# Mutations in a minibinder against a gammaproteobacterial transcriptional regulator

The target is a transcriptional regulator from Gammaproteobacteria.

Target sequence, possibly a single domain: MTDKKQLTEMDNAPKLWFTSGELAAIGKEKADDPTRYPEYKEMDIPTTAKGVRVRLESITALHPHFRKKNPNKRGDLYHIDAFKVILNTDEKELIKQNTLSSESADLNLLLEIYKSLSVEKRKVLLKNALTMKQEELD

Starting binder sequence: SMMEEMARTLLETAADVPADAKEDETQAELKERIIDEMVKKGYSRAATRRLYRLYRKAMFRIAGLEQ

Folding the sequences together gives this model.
């Protein structure tokens, strides 16, 4: 028996899919002890679940195979290799443009719904809008 | 669509909640009551807060048009 052939018989795959909370925990442990995860040494993993979701939103929009539904819990699973992806300047700009376009569409939807409301409801919303504006100006 | 339904519900809620407003309620307090009502209706608090930010922009646009 050769020692090199013995090593290839150990086919256990490491865990690759994590929730955002699990990734944040890895990020915290990495920040506390940089040698804890040598396999993730070159990854910049955020230390909060929100930070993980923010970082991976743009990456998984372009690489959807790094994100999947969690069948037994709420939230999604993310593949750890998503943190190896480097977005170039053109990809970052494309994501920014799509985000701005979606936000404008939602804003226009709100304005159209406002116009469809009853006179009474529009008057209340307008009064509130003027109060919001006055409070902002002080 | 689901986004359209949520947006309509938010605007109707925002119109209905102030009917009970007290004289000294701030806009921040009113915001939280509107968000609480949306959560009672089954919407995520986080999604509601994001949509509320857009609602605020819409209201500023409306206020600028209605002088």

All structures and effects on binding described here come from computation, and only experiments could confirm them.

## A58K

A58, in the binder's third helix, rests against target L110. Replacing it with lysine greatly reduces predicted binding, so the starting design remains the running best. The lysine meets target L107 and L111 instead, while binder F60 and A63 lose contact with target E136 and A129, respectively. A long, charged side chain probably fits poorly among these leucines.

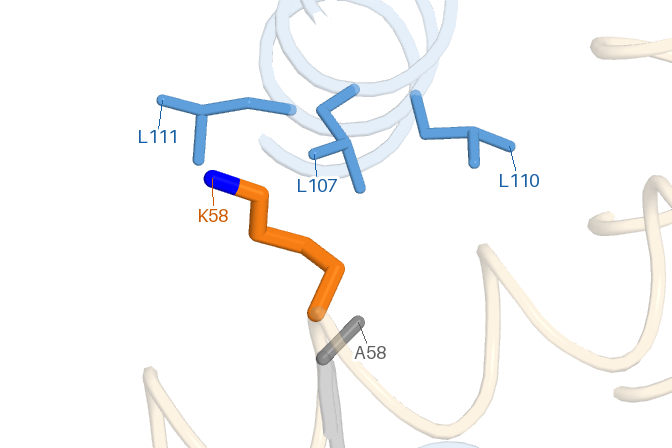
A58K beside target L107, L110 and L111, with the old side chain gray, the new one orange and target residues blue. These views use one predicted model apiece and draw its polar contacts as dashes; the text follows the consensus of the predictions, so the two can differ.

## A58G

Glycine at the same position removes the methyl group that touches target L110. This mutant underperforms the starting design by a wide margin in silico and cannot be placed reliably on the target. Alanine may suit the site because it is compact, nonpolar and helix-forming, whereas lysine is bulky and glycine loosens helices.

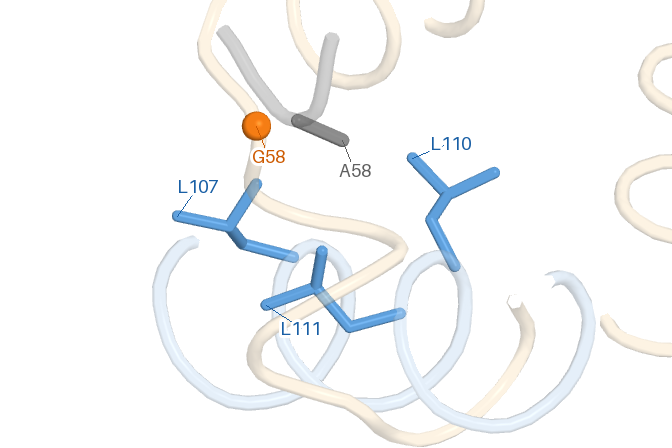
A58G overlaid on the starting pose, near target L107, L110 and L111.

## L11I/M59A

Binder L11, in the first helix, contacts target L110, I113 and L125, and binder M59, in the third, contacts target L125, A129 and M132. Changing them to isoleucine and alanine is predicted to weaken binding sharply, leaving the pose uncertain. Branching near the backbone at 11 or lost bulk at 59 could disrupt their shared hydrophobic patch.

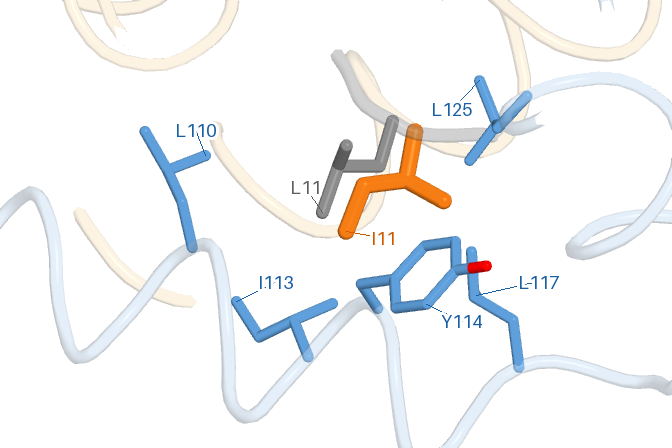
L11I overlaid on the starting pose, with target L110, I113, Y114, L117 and L125.

## L54Y/Y55W

Two neighbors in the binder's third helix are enlarged: L54, which lies against target E103 and D106, and Y55, which meets target L125 and M132. Predicted binding is reduced, and the starting design is retained. Y54 keeps only target D106, while W55 exchanges target M132 for L110. Binder M3 also loses target D106, suggesting that the larger rings disturb nearby packing.

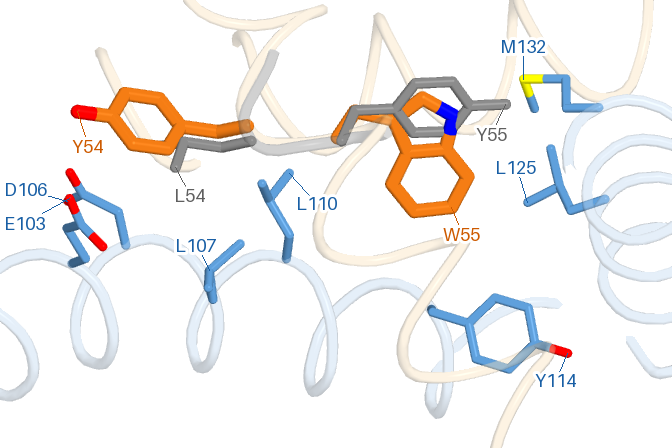
L54Y/Y55W among target residues including E103, D106, L110, L125 and M132.

## A14M/L30K

Methionine replaces A14, a first-helix residue that grazes target L125 and N128, and lysine replaces L30, a second-helix residue with no consistent target partner. Predicted binding is improved, and this mutant becomes the running best.

K30 forms a hydrogen bond to target N128, which a leucine side chain cannot do, while M14 only brushes target V124, L125 and N128. Elsewhere, binder L11 gains target Y114 and L117, and binder E12 takes over from D16 in the salt bridge to target K121. The new hydrogen bond and fuller packing plausibly both help, although neither mutation can be credited alone.

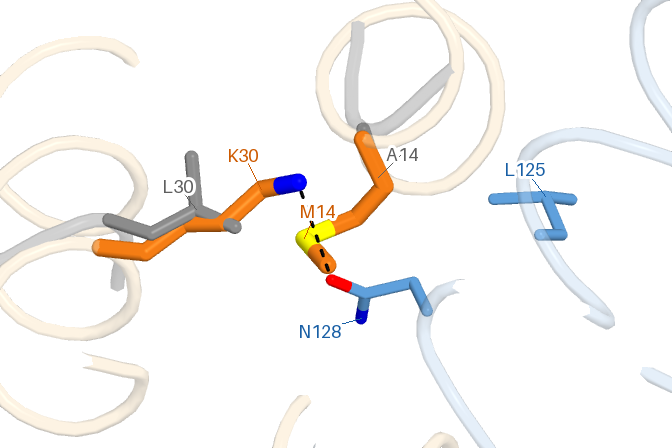
A14M/L30K beside target L125 and N128.

## R8F/L65I

In the running best, R8 in the first helix leans on target I113, and L65 in the binder's tail touches target L130 and K133. With phenylalanine and isoleucine in their places, predicted binding falls steeply and no dependable pose emerges. Losing arginine's charge and flexibility may matter, but so may the altered tail.

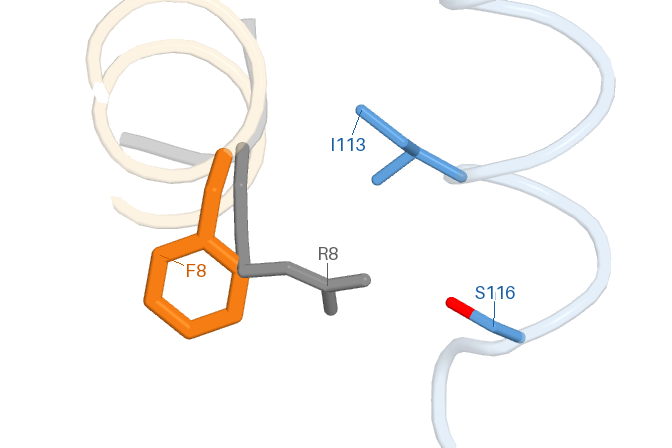
R8F overlaid on the earlier pose, near target I113 and S116.

## R8Q

Here binder R8, the partner of target I113, changes alone to the shorter, neutral glutamine. The mutation is predicted to weaken binding greatly, and the binder's placement is unresolved. Polarity alone thus seems insufficient, and the position may need arginine's reach or charge.

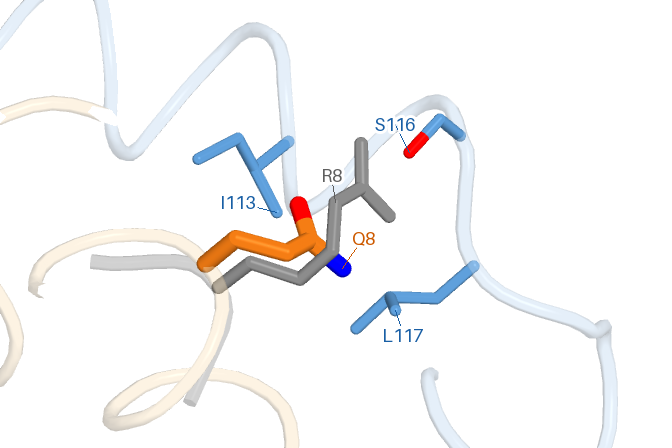
R8Q overlaid on the earlier pose, near target I113, S116 and L117.

## R8Y/Q67R

Tyrosine replaces binder R8 beside target I113, and arginine replaces the terminal Q67, which only skims target K133. The mutant strongly underperforms the running best in silico, with no trustworthy pose. Since the net charge is preserved, an arginine at the terminus apparently cannot stand in for the one in the first helix, though Q67R may carry its own cost.

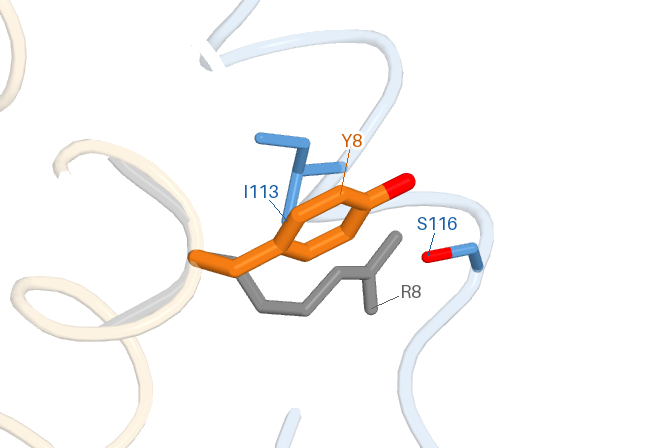
R8Y overlaid on the earlier pose, near target I113 and S116.

## M14W/M59F

Two binder methionines become aromatic: M14, at the fringe of target V124, L125 and N128, and M59, nestled against target Y114, L125, L126 and A129. Predicted binding is greatly reduced, and new contacts cannot be assigned with confidence. Rigid rings may be unable to follow a surface that flexible methionine accommodates.

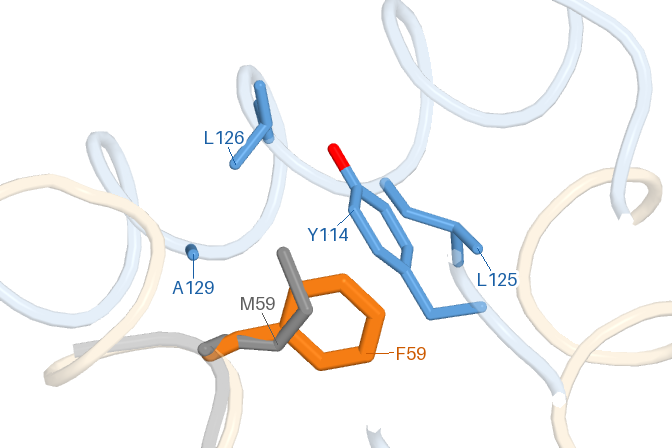
M59F with target Y114, L125, L126 and A129.

## R61I/I62Y

Late in the third helix, binder R61 lightly touches target L107, and binder I62 sits against target L111 and Y114. Substituting isoleucine and tyrosine, respectively, lowers predicted binding markedly and leaves the complex ill-defined. Tyrosine may be too large for its site, or the exchange of charge for a branched side chain at 61 may be costly.

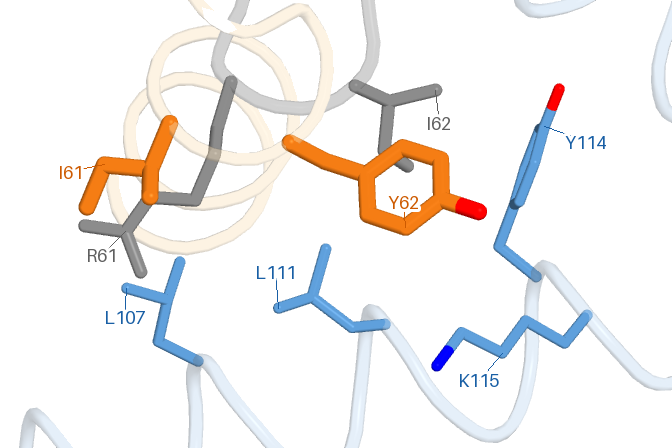
R61I/I62Y overlaid on the earlier pose, with target L107, L111, Y114 and K115.

## K30L/R61K

Binder K30, hydrogen-bonded to target N128, reverts to leucine, while binder R61, at the edge of target L107, becomes lysine. This mutant underperforms the running best in silico. L30 has no lasting target contact, whereas K61 grazes L107 much as arginine does. The missing hydrogen bond is the likelier cause, though it is not isolated.

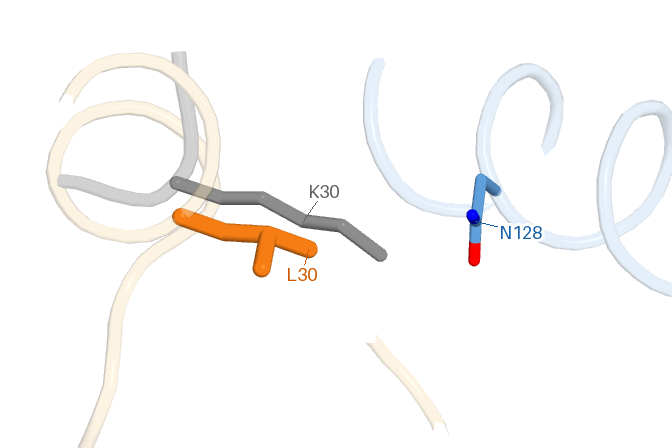
K30L beside target N128.

## M14A/R61K

The same R61K mutation now accompanies the reversion of binder M14, which lies loosely against target V124, L125 and N128. The predicted loss of binding is large. The binder shifts, A14 no longer reaches target L125, and K61 has no regular partner. Binder L11 also loses target Y114 and L117, the contacts gained with A14M/L30K. Methionine may therefore help seat the first helix despite its light contacts, although R61K could contribute to the loss.

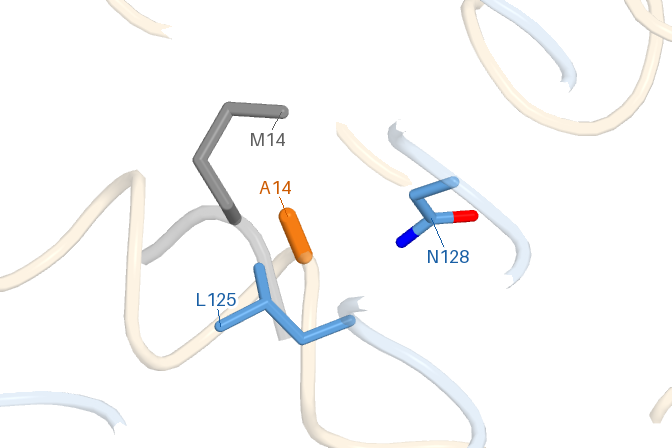
M14A beside target L125 and N128.

## T26H/Y55T

Histidine replaces T26, a binder loop residue in marginal contact with target E135, and threonine replaces binder Y55, whose ring covers target L125 and M132. Binding is predicted to be much weaker, and no clear pose is found. Threonine is probably too short to span those hydrophobic residues, but the effect of histidine cannot be separated.

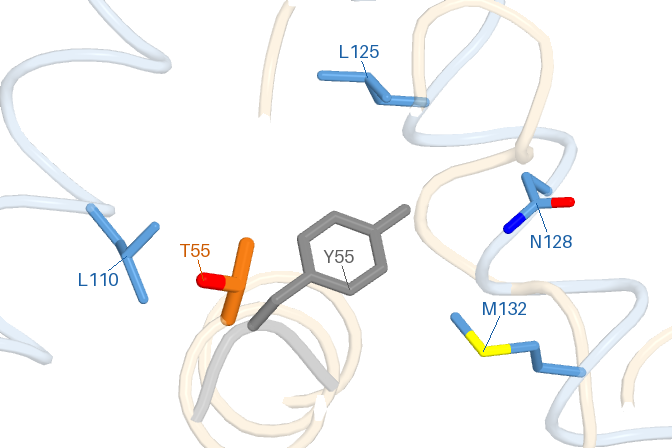
Y55T overlaid on the earlier pose, with target L110, L125, N128 and M132.

## Y55F/R56K

These conservative third-helix mutations remove the hydroxyl from Y55, beside target L125 and M132, and put lysine in place of R56, which forms a salt bridge with target E136. Predicted binding is reduced. F55 retains both partners, and K56 keeps the salt bridge while also touching target M132, so the contacts do not explain the decline.

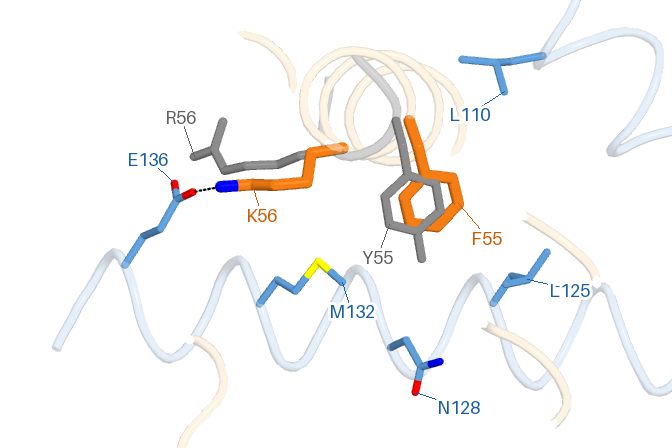
Y55F/R56K with target L110, L125, N128, M132 and E136.

## T26N/R61V

Binder T26 and R61, which make only glancing contact with target E135 and L107, respectively, become asparagine and valine. In silico, the mutant falls far below the running best and has no reliable placement. Such faint original contacts explain little, though valine's low helix propensity may play a part.

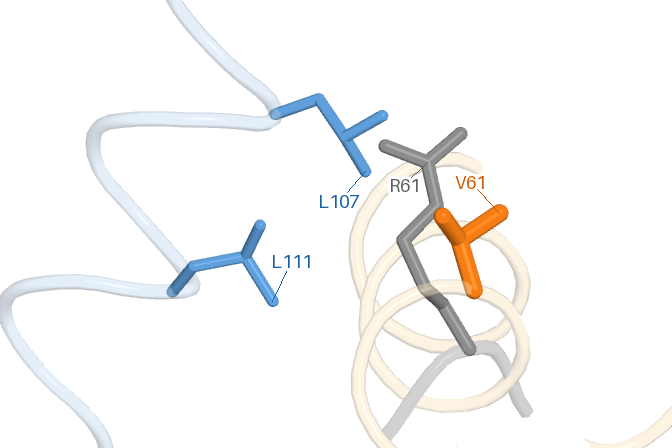
R61V overlaid on the earlier pose, near target L107 and L111.

## A7K

A7, in the binder's first helix, lies against target L109. Lysine here is predicted to weaken binding severely, leaving A14M/L30K as the running best. K7 touches target D106, L109, L110 and I113 and forms a salt bridge with D106. However, binder R50 and E12 lose their salt bridges to target D106 and K121, and binder L51 loses target L110. The lysine appears to gain its contacts at the expense of more useful ones.

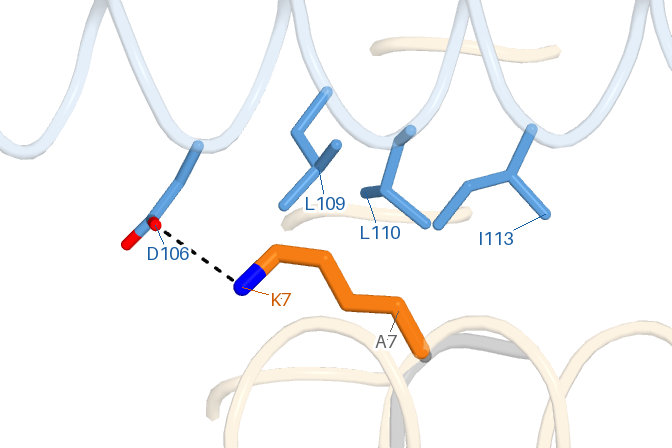
A7K, with the earlier binder overlaid on the new pose, beside target D106, L109, L110 and I113.

## A63L

Near the end of the third helix, binder A63 scarcely reaches target L126. The leucine mutant outperforms the running best in silico and is carried forward. L63 settles against target L126 and L130, and binder I62 also gains contact with L126. The longer nonpolar side chain probably fills space that alanine leaves open, while remaining well suited to a helix.

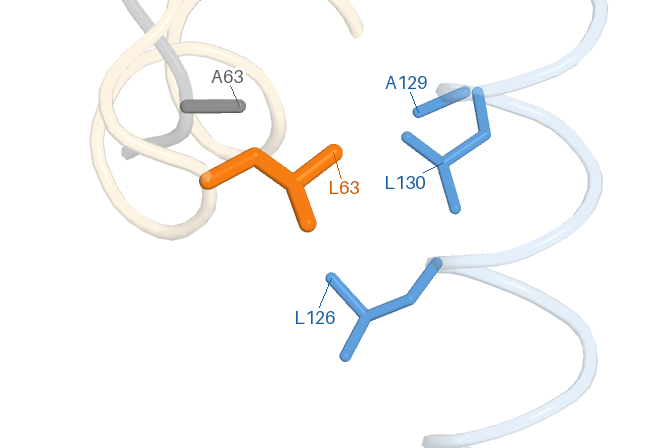
A63L beside target L126, A129 and L130.

## A14M/L30K/A63L

The best design overall combines these three mutations, and its predicted binding is greatly improved over the start.

Final binder sequence: SMMEEMARTLLETMADVPADAKEDETQAEKKERIIDEMVKKGYSRAATRRLYRLYRKAMFRILGLEQ

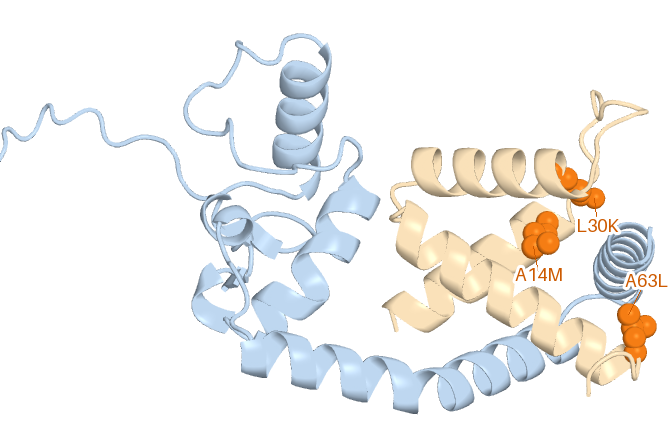
The whole final complex, with the target pale blue, the binder pale orange and the A14M/L30K/A63L side chains as orange spheres.

The predictions favor a closely fitted hydrophobic center built from the binder's first and third helices. Leucine at 11, tyrosine at 55, flexible methionine at 59 and isoleucine at 62 cover target L110, L111, Y114, L125 and M132. Leucine at 63 extends this surface over target L126 and L130, and methionine at 14 may steady its edge.

Around that center, the predictions favor long, basic binder side chains at particular sites: R8 against target I113, K30 within hydrogen-bonding reach of target N128, and R56 paired with target E136. They favor keeping alanine at binder positions 7 and 58, avoiding lysine at either and glycine at 58. On the less direct evidence of paired mutations, they also discourage aromatic rings at 14, 59 and 62, short side chains at 55 and 59, and isoleucine or valine at 61.